# Tracing substitutions in a minibinder against TsaE

The target was the tRNA threonylcarbamoyladenosine biosynthesis protein TsaE.

Target sequence: MGVQEQIVYIKNEHDTEEFGMKLASSLEPGDIVALIGDLGTGKTTLTKYIAKGLGVTENIDSPTFNIVKEHKSGIIPLFHFDVYRLSSGDELLDIGADEYFYSDGVCIIEWADIVADVVPEKAKVILIEYGEKQGERIYRCIF

Starting minibinder: MSERERERRRERRRERRRERRRSALILWIAVLLRLASSERFRRYLRGEDDDPSFADLLVALVRRISAMPAREARERRR

The two are predicted to dock like this:
Amino acid sequence: MGVQEQIVYIKNEHDTEEFGMKLASSLEPGDIVALIGDLGTGKTTLTKYIAKGLGVTENIDSPTFNIVKEHKSGIIPLFHFDVYRLSSGDELLDIGADEYFYSDGVCIIEWADIVADVVPEKAKVILIEYGEKQGERIYRCIF
Amino acid sequence: MSERERERRRERRRERRRERRRSALILWIAVLLRLASSERFRRYLRGEDDDPSFADLLVALVRRISAMPAREARERRR
Repeated sequence: MGVQEQIVYIKNEHDTEEFGMKLASSLEPGDIVALIGDLGTGKTTLTKYIAKGLGVTENIDSPTFNIVKEHKSGIIPLFHFDVYRLSSGDELLDIGADEYFYSDGVCIIEWADIVADVVPEKAKVILIEYGEKQGERIYRCIF
Repeated sequence: MSERERERRRERRRERRRERRRSALILWIAVLLRLASSERFRRYLRGEDDDPSFADLLVALVRRISAMPAREARERRR
């Protein structure tokens, strides 16, 4: 098992920004970030700060209805997925997700557990959990 | 394009889907193994973790991983 677990404690949104900017600086073309967490745990907020770190200039909103949104304003194309409304990975593949997953862009997949059956092995997985105090989170990074 | 060529394309598409599912299975087994070795999981087993979100996540992941072989088998029988 070459994958290591890193646990990051998030006290507030500033910590999310710092983590997201740092993660973005390490991302390379072709990387996939798989986000897992309950509603309201901050998946889109983290995506916003990763996108900021990649130089994306437009607003980041979750593409829950559209499934995928392309952001090409930054230093690497960013493909932002929200698969909350899907039933399985088959539906994601049917819209051509392979072209994004195996492209030179970066993919961020919100609700990745719903489509776990098609998330590529190379994906960097972040499980976002509630912390002990209100507003706190725990990021469990499995890279 | 002939019917034989269309069938070969469908077979290749099905094979690619199976390979992707195998790759995904490897990832999620690795994720589950890491969670099983975590202090959060040990607290859960001892009954010290009263936040249901971790247990719900674990159950959801186990269910999706357990279903992957059955889905793959059904696709091969078509």

All structures and outcomes here are computed predictions, untested by experiment.

## Round 1

The binder substitutions R13→Y, R21→N and S23→Q, all in helix 1, made predicted binding much weaker than in the starting design, which remained the parent. The arginines had formed salt bridges with target D94 and D90, respectively, and the serine had hydrogen-bonded to the backbone of target E121. The variant could not be placed reliably. Removing positive charge beside these acidic residues may have contributed.

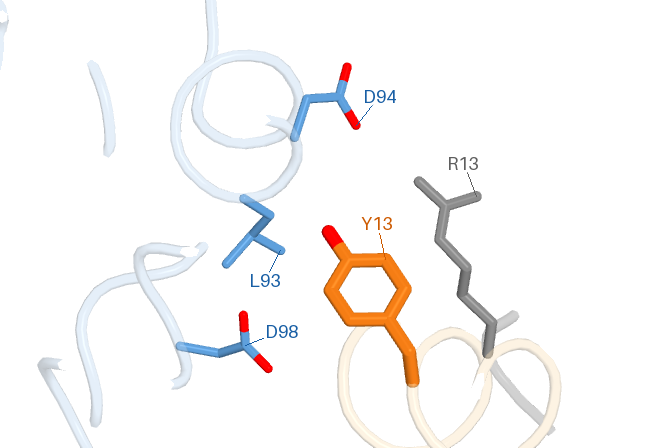
R13→Y, with the old side chain in gray, the new one in orange, and target L93, D94 and D98 in blue. In every panel, a dashed line is a polar contact in that particular model; a bond that most other predictions lack is treated as absent in the text.

## Round 2

With R40→A, D51→Y and R71→P, the binder ranked lower. Its position on TsaE became uncertain. Binder R40 in helix 2 had paired with target E129, and binder R71 in helix 3 with target D117, while the loop aspartate had only grazed target Y130. Neither alanine nor proline can form a salt bridge, and proline can also distort a helix.

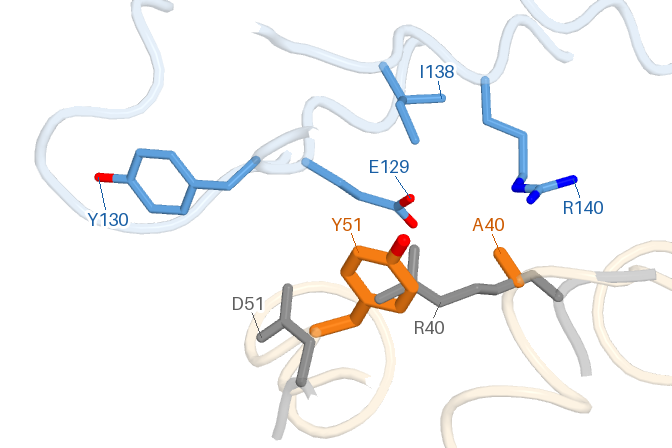
R40→A and D51→Y near target E129, Y130, I138 and R140.

## Round 3

Combining S23→Y and R64→V gave a predicted loss. In the parent, the serine had bonded to the backbone of target E121, and the helix 3 arginine had lain against target D113 and I114, hydrogen-bonding to their backbones. Valine's side chain is short and cannot donate such bonds, a plausible cost, although no dependable complex emerged to show it.

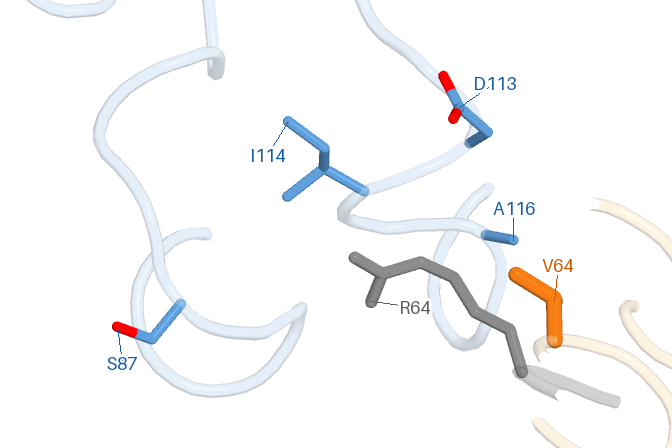
R64→V beside target S87, D113, I114 and A116.

## Round 4

A24→L, S53→F and R71→M together produced a large predicted loss. Binder A24 had rested against target D117 and V118, and binder S53 had skimmed target D38. Larger side chains may have crowded these spots, while methionine could not keep the arginine's salt bridge to target D117. The new contacts could not be established.

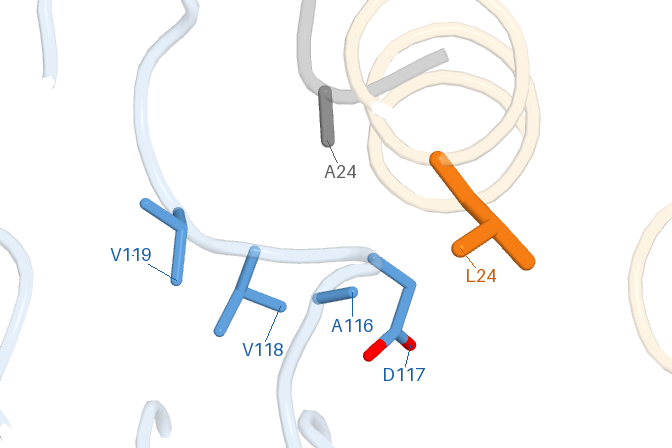
A24→L alongside target A116, D117, V118 and V119.

## Round 5

The binder carrying R40→K, A60→R and R78→Q ranked higher and became the parent. Alanine 60 in helix 3 had lacked a consistent partner, whereas arginine reached target D113 and formed a salt bridge. Binder K40 lost the pairing with target E129 and lay against the similarly charged target R140. The binder's terminal residue stayed out of contact. The new bridge offered the likeliest explanation, though it was not tested alone.

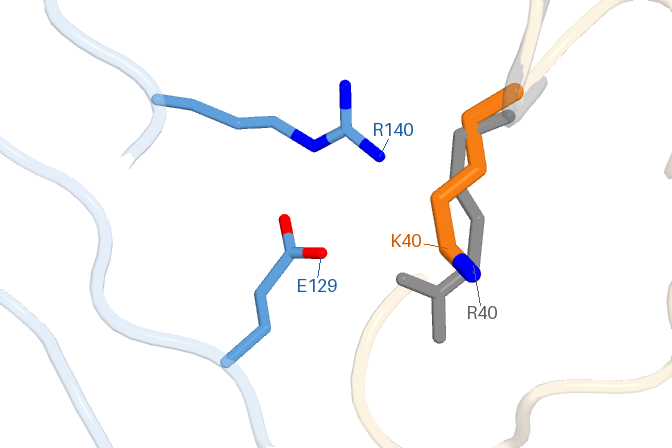
R40→K with target E129 and R140.

## Round 6

S23→G, I26→L and A30→R strengthened predicted binding, and all were carried forward. Locally, helix 1 gained little: glycine gave up the hydrogen bond to target E121, leucine touched E121 as isoleucine had, and arginine exchanged contact with target M1 for glancing approaches to target E121, A123 and F143. Elsewhere, binder K40 now paired with target E129, and binder L57 regained contact with target I36. A subtle resettling of the binder may therefore have helped.

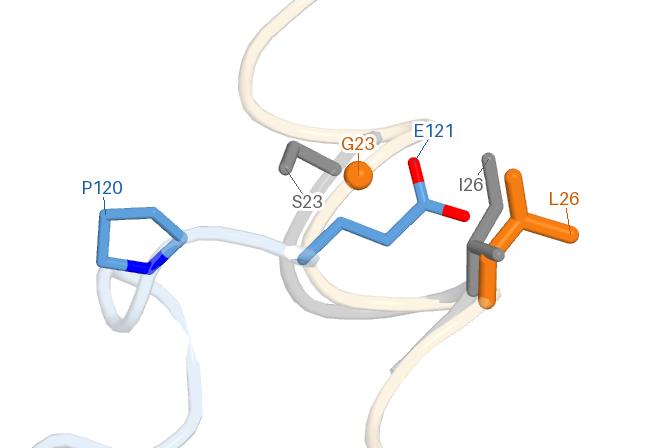
S23→G and I26→L near target P120 and E121.

## Round 7

Predicted binding was far weaker after W28→L, R30→H and F54→H. Binder W28 in helix 1 had nestled against target I36, A116 and V119 and hydrogen-bonded to the A116 backbone. Leucine has neither tryptophan's broad ring nor its side-chain donor. Binder F54 had leaned on target E129 and R140, while binder R30 had been marginal. Losing the tryptophan was a strong suspect, but the variant yielded no trustworthy arrangement.

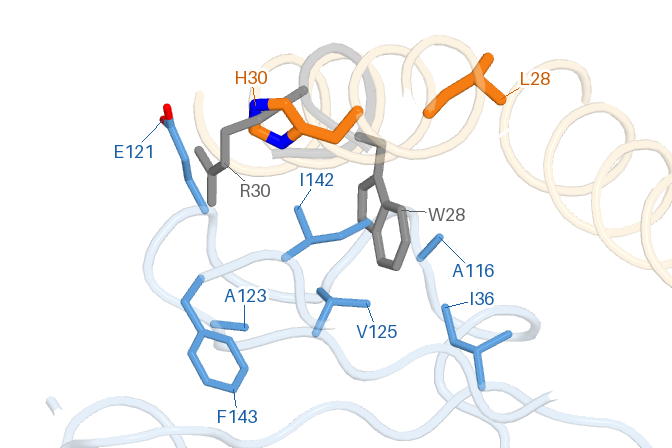
W28→L and R30→H among target I36, A116, E121, V125 and F143.

## Round 8

A large predicted loss followed R30→A, V31→N and R64→E. Binder R30 had made little contact, but V31 had sat on the hydrophobic target residues V125 and I142, poor partners for asparagine. Glutamate at binder position 64 could not donate the hydrogen bond to target I114 and would bring negative charge near target D113 and D117. Either mismatch could explain why the binder no longer had a well-defined placement.

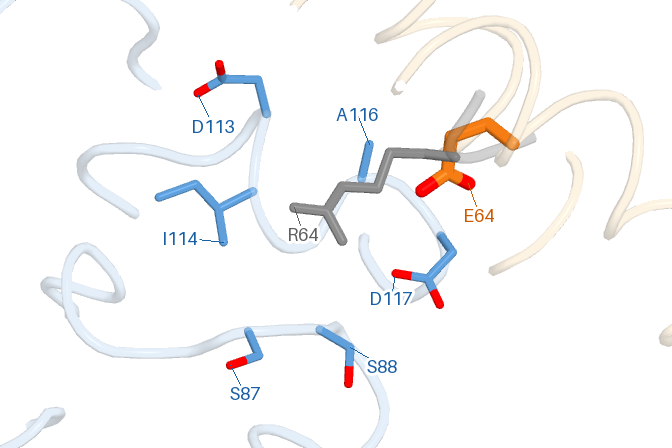
R64→E near target S87, D113, I114 and D117.

## Round 9

The combination R30→A, K40→I and L57→I ranked much lower. Binder L57 in helix 3 had touched target I36, D113 and L127, and isoleucine held none of these contacts. Its branch lies closer to the backbone, which suggested that shape mattered here. Meanwhile, binder I40 touched target R140 without the bridge to E129, and binder A30 had no persistent partner, so the cause could not be isolated.

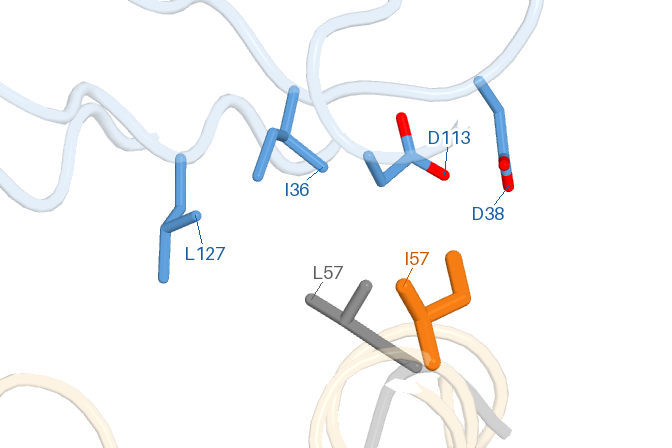
L57→I with target I36, D38, D113 and L127.

## Round 10

R20→N, L57→N and L61→H sharply weakened predicted binding. The helix 1 arginine had paired with target D98 and touched L93. Both leucines had contacted target D113, with binder L57 also covering target I36 and L127. The variant's geometry was unresolved, but losing a charge pair and making this face of helix 3 more polar were both plausible costs.

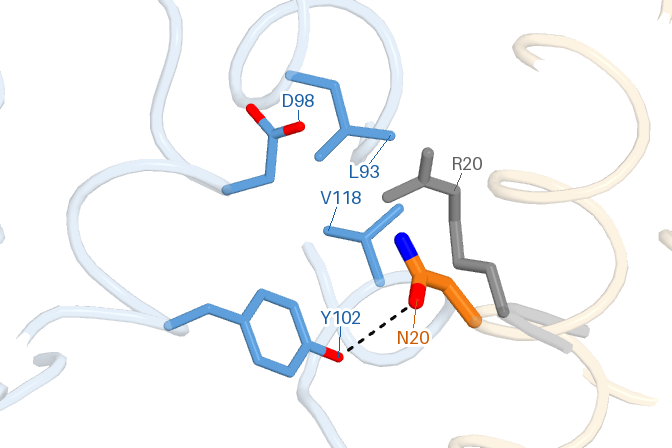
R20→N beside target L93, D98, Y102 and V118.

## Round 11

A24→S and L35→V left predicted binding about unchanged, so the parent was kept. Serine preserved the contact with target D117 and added hydrogen bonds to the backbones of target D117 and V119. The shorter valine scarcely reached target L127, which leucine had contacted, and binder K40 lost its salt bridge. Gains and losses may have cancelled.

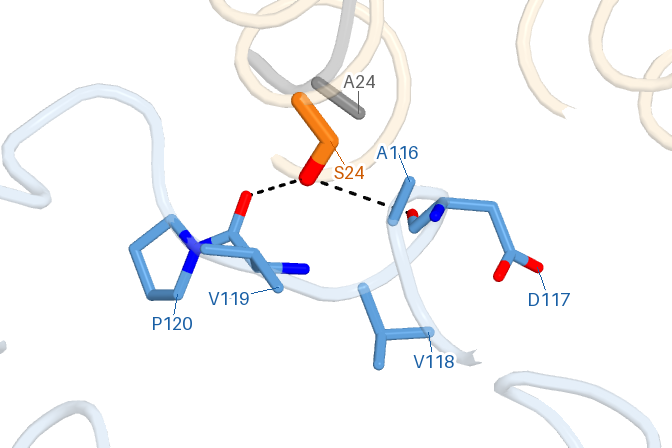
A24→S next to the target segment from A116 to P120.

## Round 12

With L26→P, R34→F and K40→E, the design ranked far lower. Binder L26 had rested on target E121, binder R34 on target I142, and binder K40 had paired with target E129. Proline may have disrupted helix 1, and glutamate may have been repelled by target E129. The modelled complex was too uncertain to show what phenylalanine did.

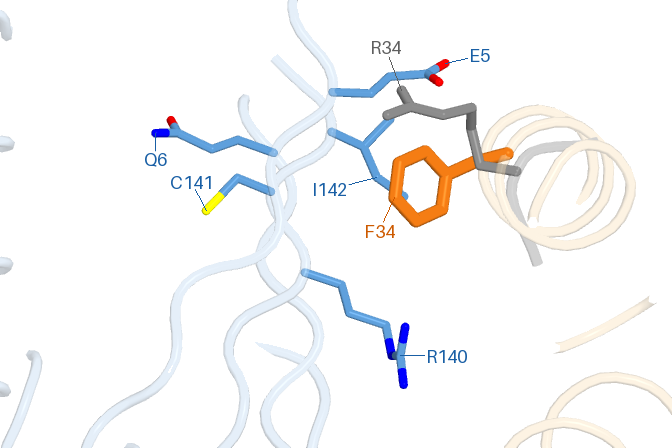
R34→F near target E5, Q6, R140 and I142.

## Round 13

L26→Q, F54→L and L61→V made no clear difference to the ranking and were not retained. Glutamine maintained contact with target E121. In helix 3, the smaller L54 only brushed target L127, E129 and R140, and binder V61 only brushed target D113 and A116. These positions seemed to tolerate looser contact when their side chains stayed hydrophobic.

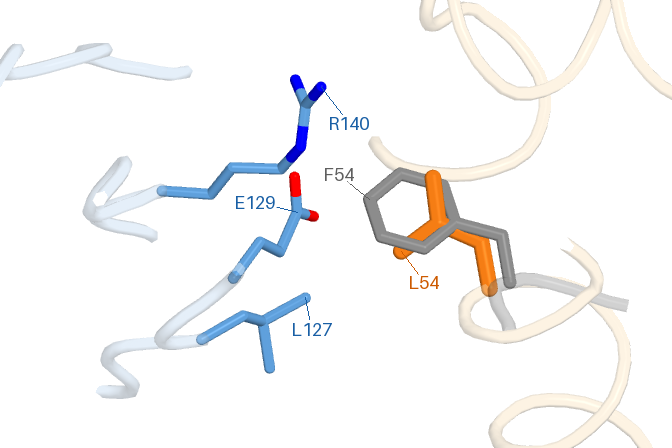
F54→L facing target L127, E129 and R140.

## Round 14

Pairing R13→E with A24→S brought a predicted gain and a new parent. Serine again hydrogen-bonded to the backbones of target D117 and V119, this time with binder L35 intact. A small hydroxyl-bearing residue suits a close approach to a loop's exposed backbone. Binder R13 had by now lost its target contact, and glutamate made none. The contacts thus pointed to serine, although an indirect benefit from the charge reversal remained possible.

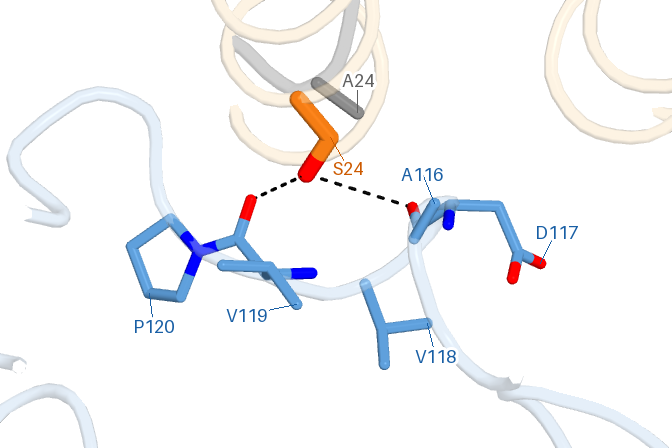
A24→S with target D117, V118 and V119.

## Round 15

Predicted binding weakened with R34→F, D51→S and D56→N. Phenylalanine kept the contact with target I142 and added one with E5, but lost arginine's hydrogen bond to the backbone of target V3. Binder N56 gained a hydrogen bond to target D38, while binder position 51 remained unengaged. Elsewhere, binder L57 and L61 slipped off target D113, and binder R64 lost its bond to target I114. These losses apparently outweighed the additions.

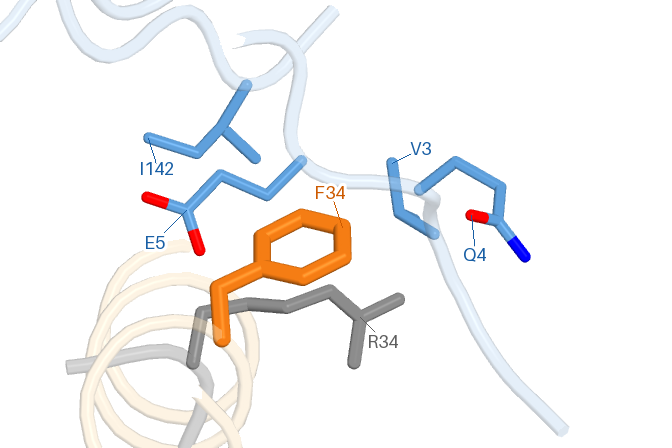
R34→F beside target V3, Q4, E5 and I142.

## Round 16

R34→F and D56→N, with binder D51 left in place, also ranked below the parent. Phenylalanine touched target E5, R140 and I142 but again lacked the bond to target V3, and asparagine found no lasting partner. D51→S was therefore unnecessary for a loss. The missing backbone bond was a reasonable explanation, though an effect of D56→N could not be excluded.

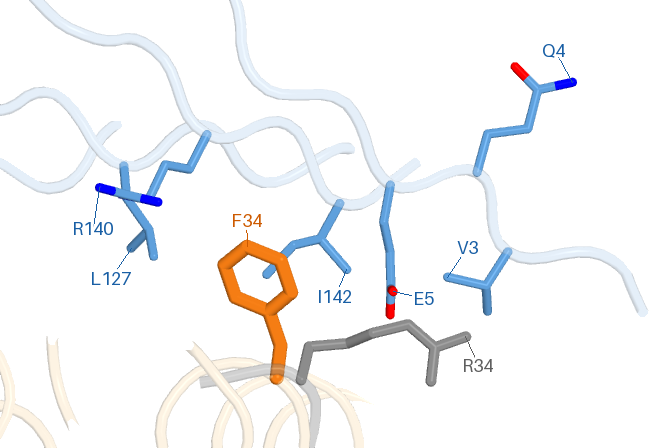
R34→F among target V3, E5, L127, R140 and I142.

## Round 17

A36→L with M68→L caused a large predicted loss. Binder M68 in helix 3 had lain against target D117, a contact that leucine did not keep. Binder position 36 engaged the target in neither form, yet binder F54 and L61 also lost their contacts. Extra bulk at 36 may have shifted the helices, but the local contacts alone did not explain the size of the loss.

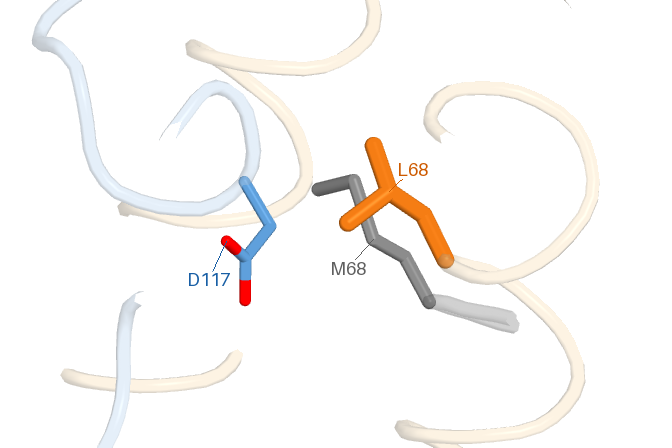
M68→L near target D117.

## Round 18

The variant with L26→I, K40→E and E75→D ranked lower. Isoleucine still touched target E121, and binder position 75 stayed clear of TsaE. Binder E40 switched its salt bridge from target E129 to target R140, while binder L57 and L61 lost contact with target D113. The reversed charge found a partner, but possibly at the expense of the fit along helix 3.

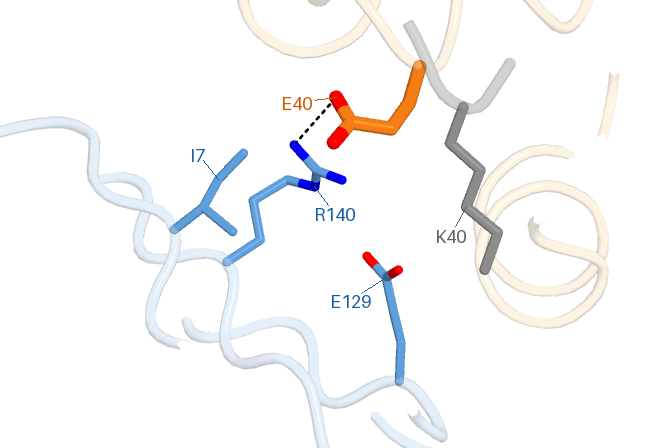
K40→E with target I7, E129 and R140.

## What TsaE wants from a binder

The best design came from round 14 and ranked far above the start. It carried R13→E, S23→G, A24→S, I26→L, A30→R, R40→K, A60→R and R78→Q.

Final sequence: MSERERERRRERERERRRERRRGSLLLWIRVLLRLASSEKFRRYLRGEDDDPSFADLLVRLVRRISAMPAREARERRQ

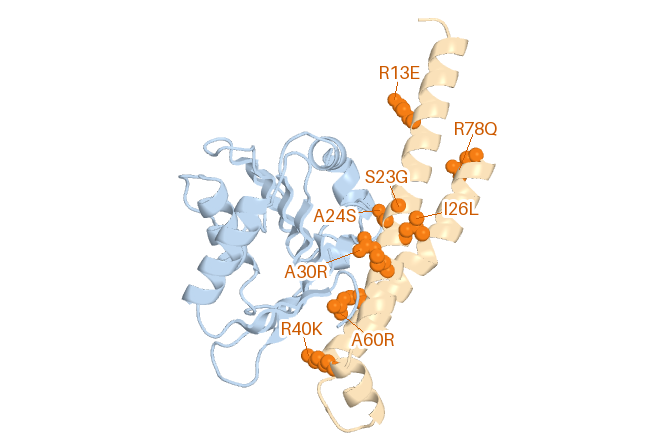
The final complex, with the target in pale blue, the binder in pale orange, and side chains that differ from the start as orange spheres.

The predictions favor a closely fitted hydrophobic center. Binder W28 covered target I36, A116, V119 and V125, supported by binder L27 on target V119, binder V31 on target V125 and I142, and binder L57 on target I36 and L127.

Around that center, they favor positive side chains facing the target's acids: binder R20 at target D98, K40 at target E129, R60 at target D113, and R21 and R71 at target D117. They also favor hydrogen-bond donors for exposed target backbone, with a small serine at binder position 24 and long arginines at 34 and 64. Methionine appeared to suit binder position 68, while positions 26, 54 and 61 allowed some variation.

Because substitutions came in groups, the cautions for individual positions are inferences. The predictions argue against shrinking binder W28, making V31 or L57 polar, altering the branching of L57, adding much bulk at 24, or putting proline in a helix. They also disfavor removing the positive side chains at binder positions 34, 40 and 64, even where a replacement finds new contacts.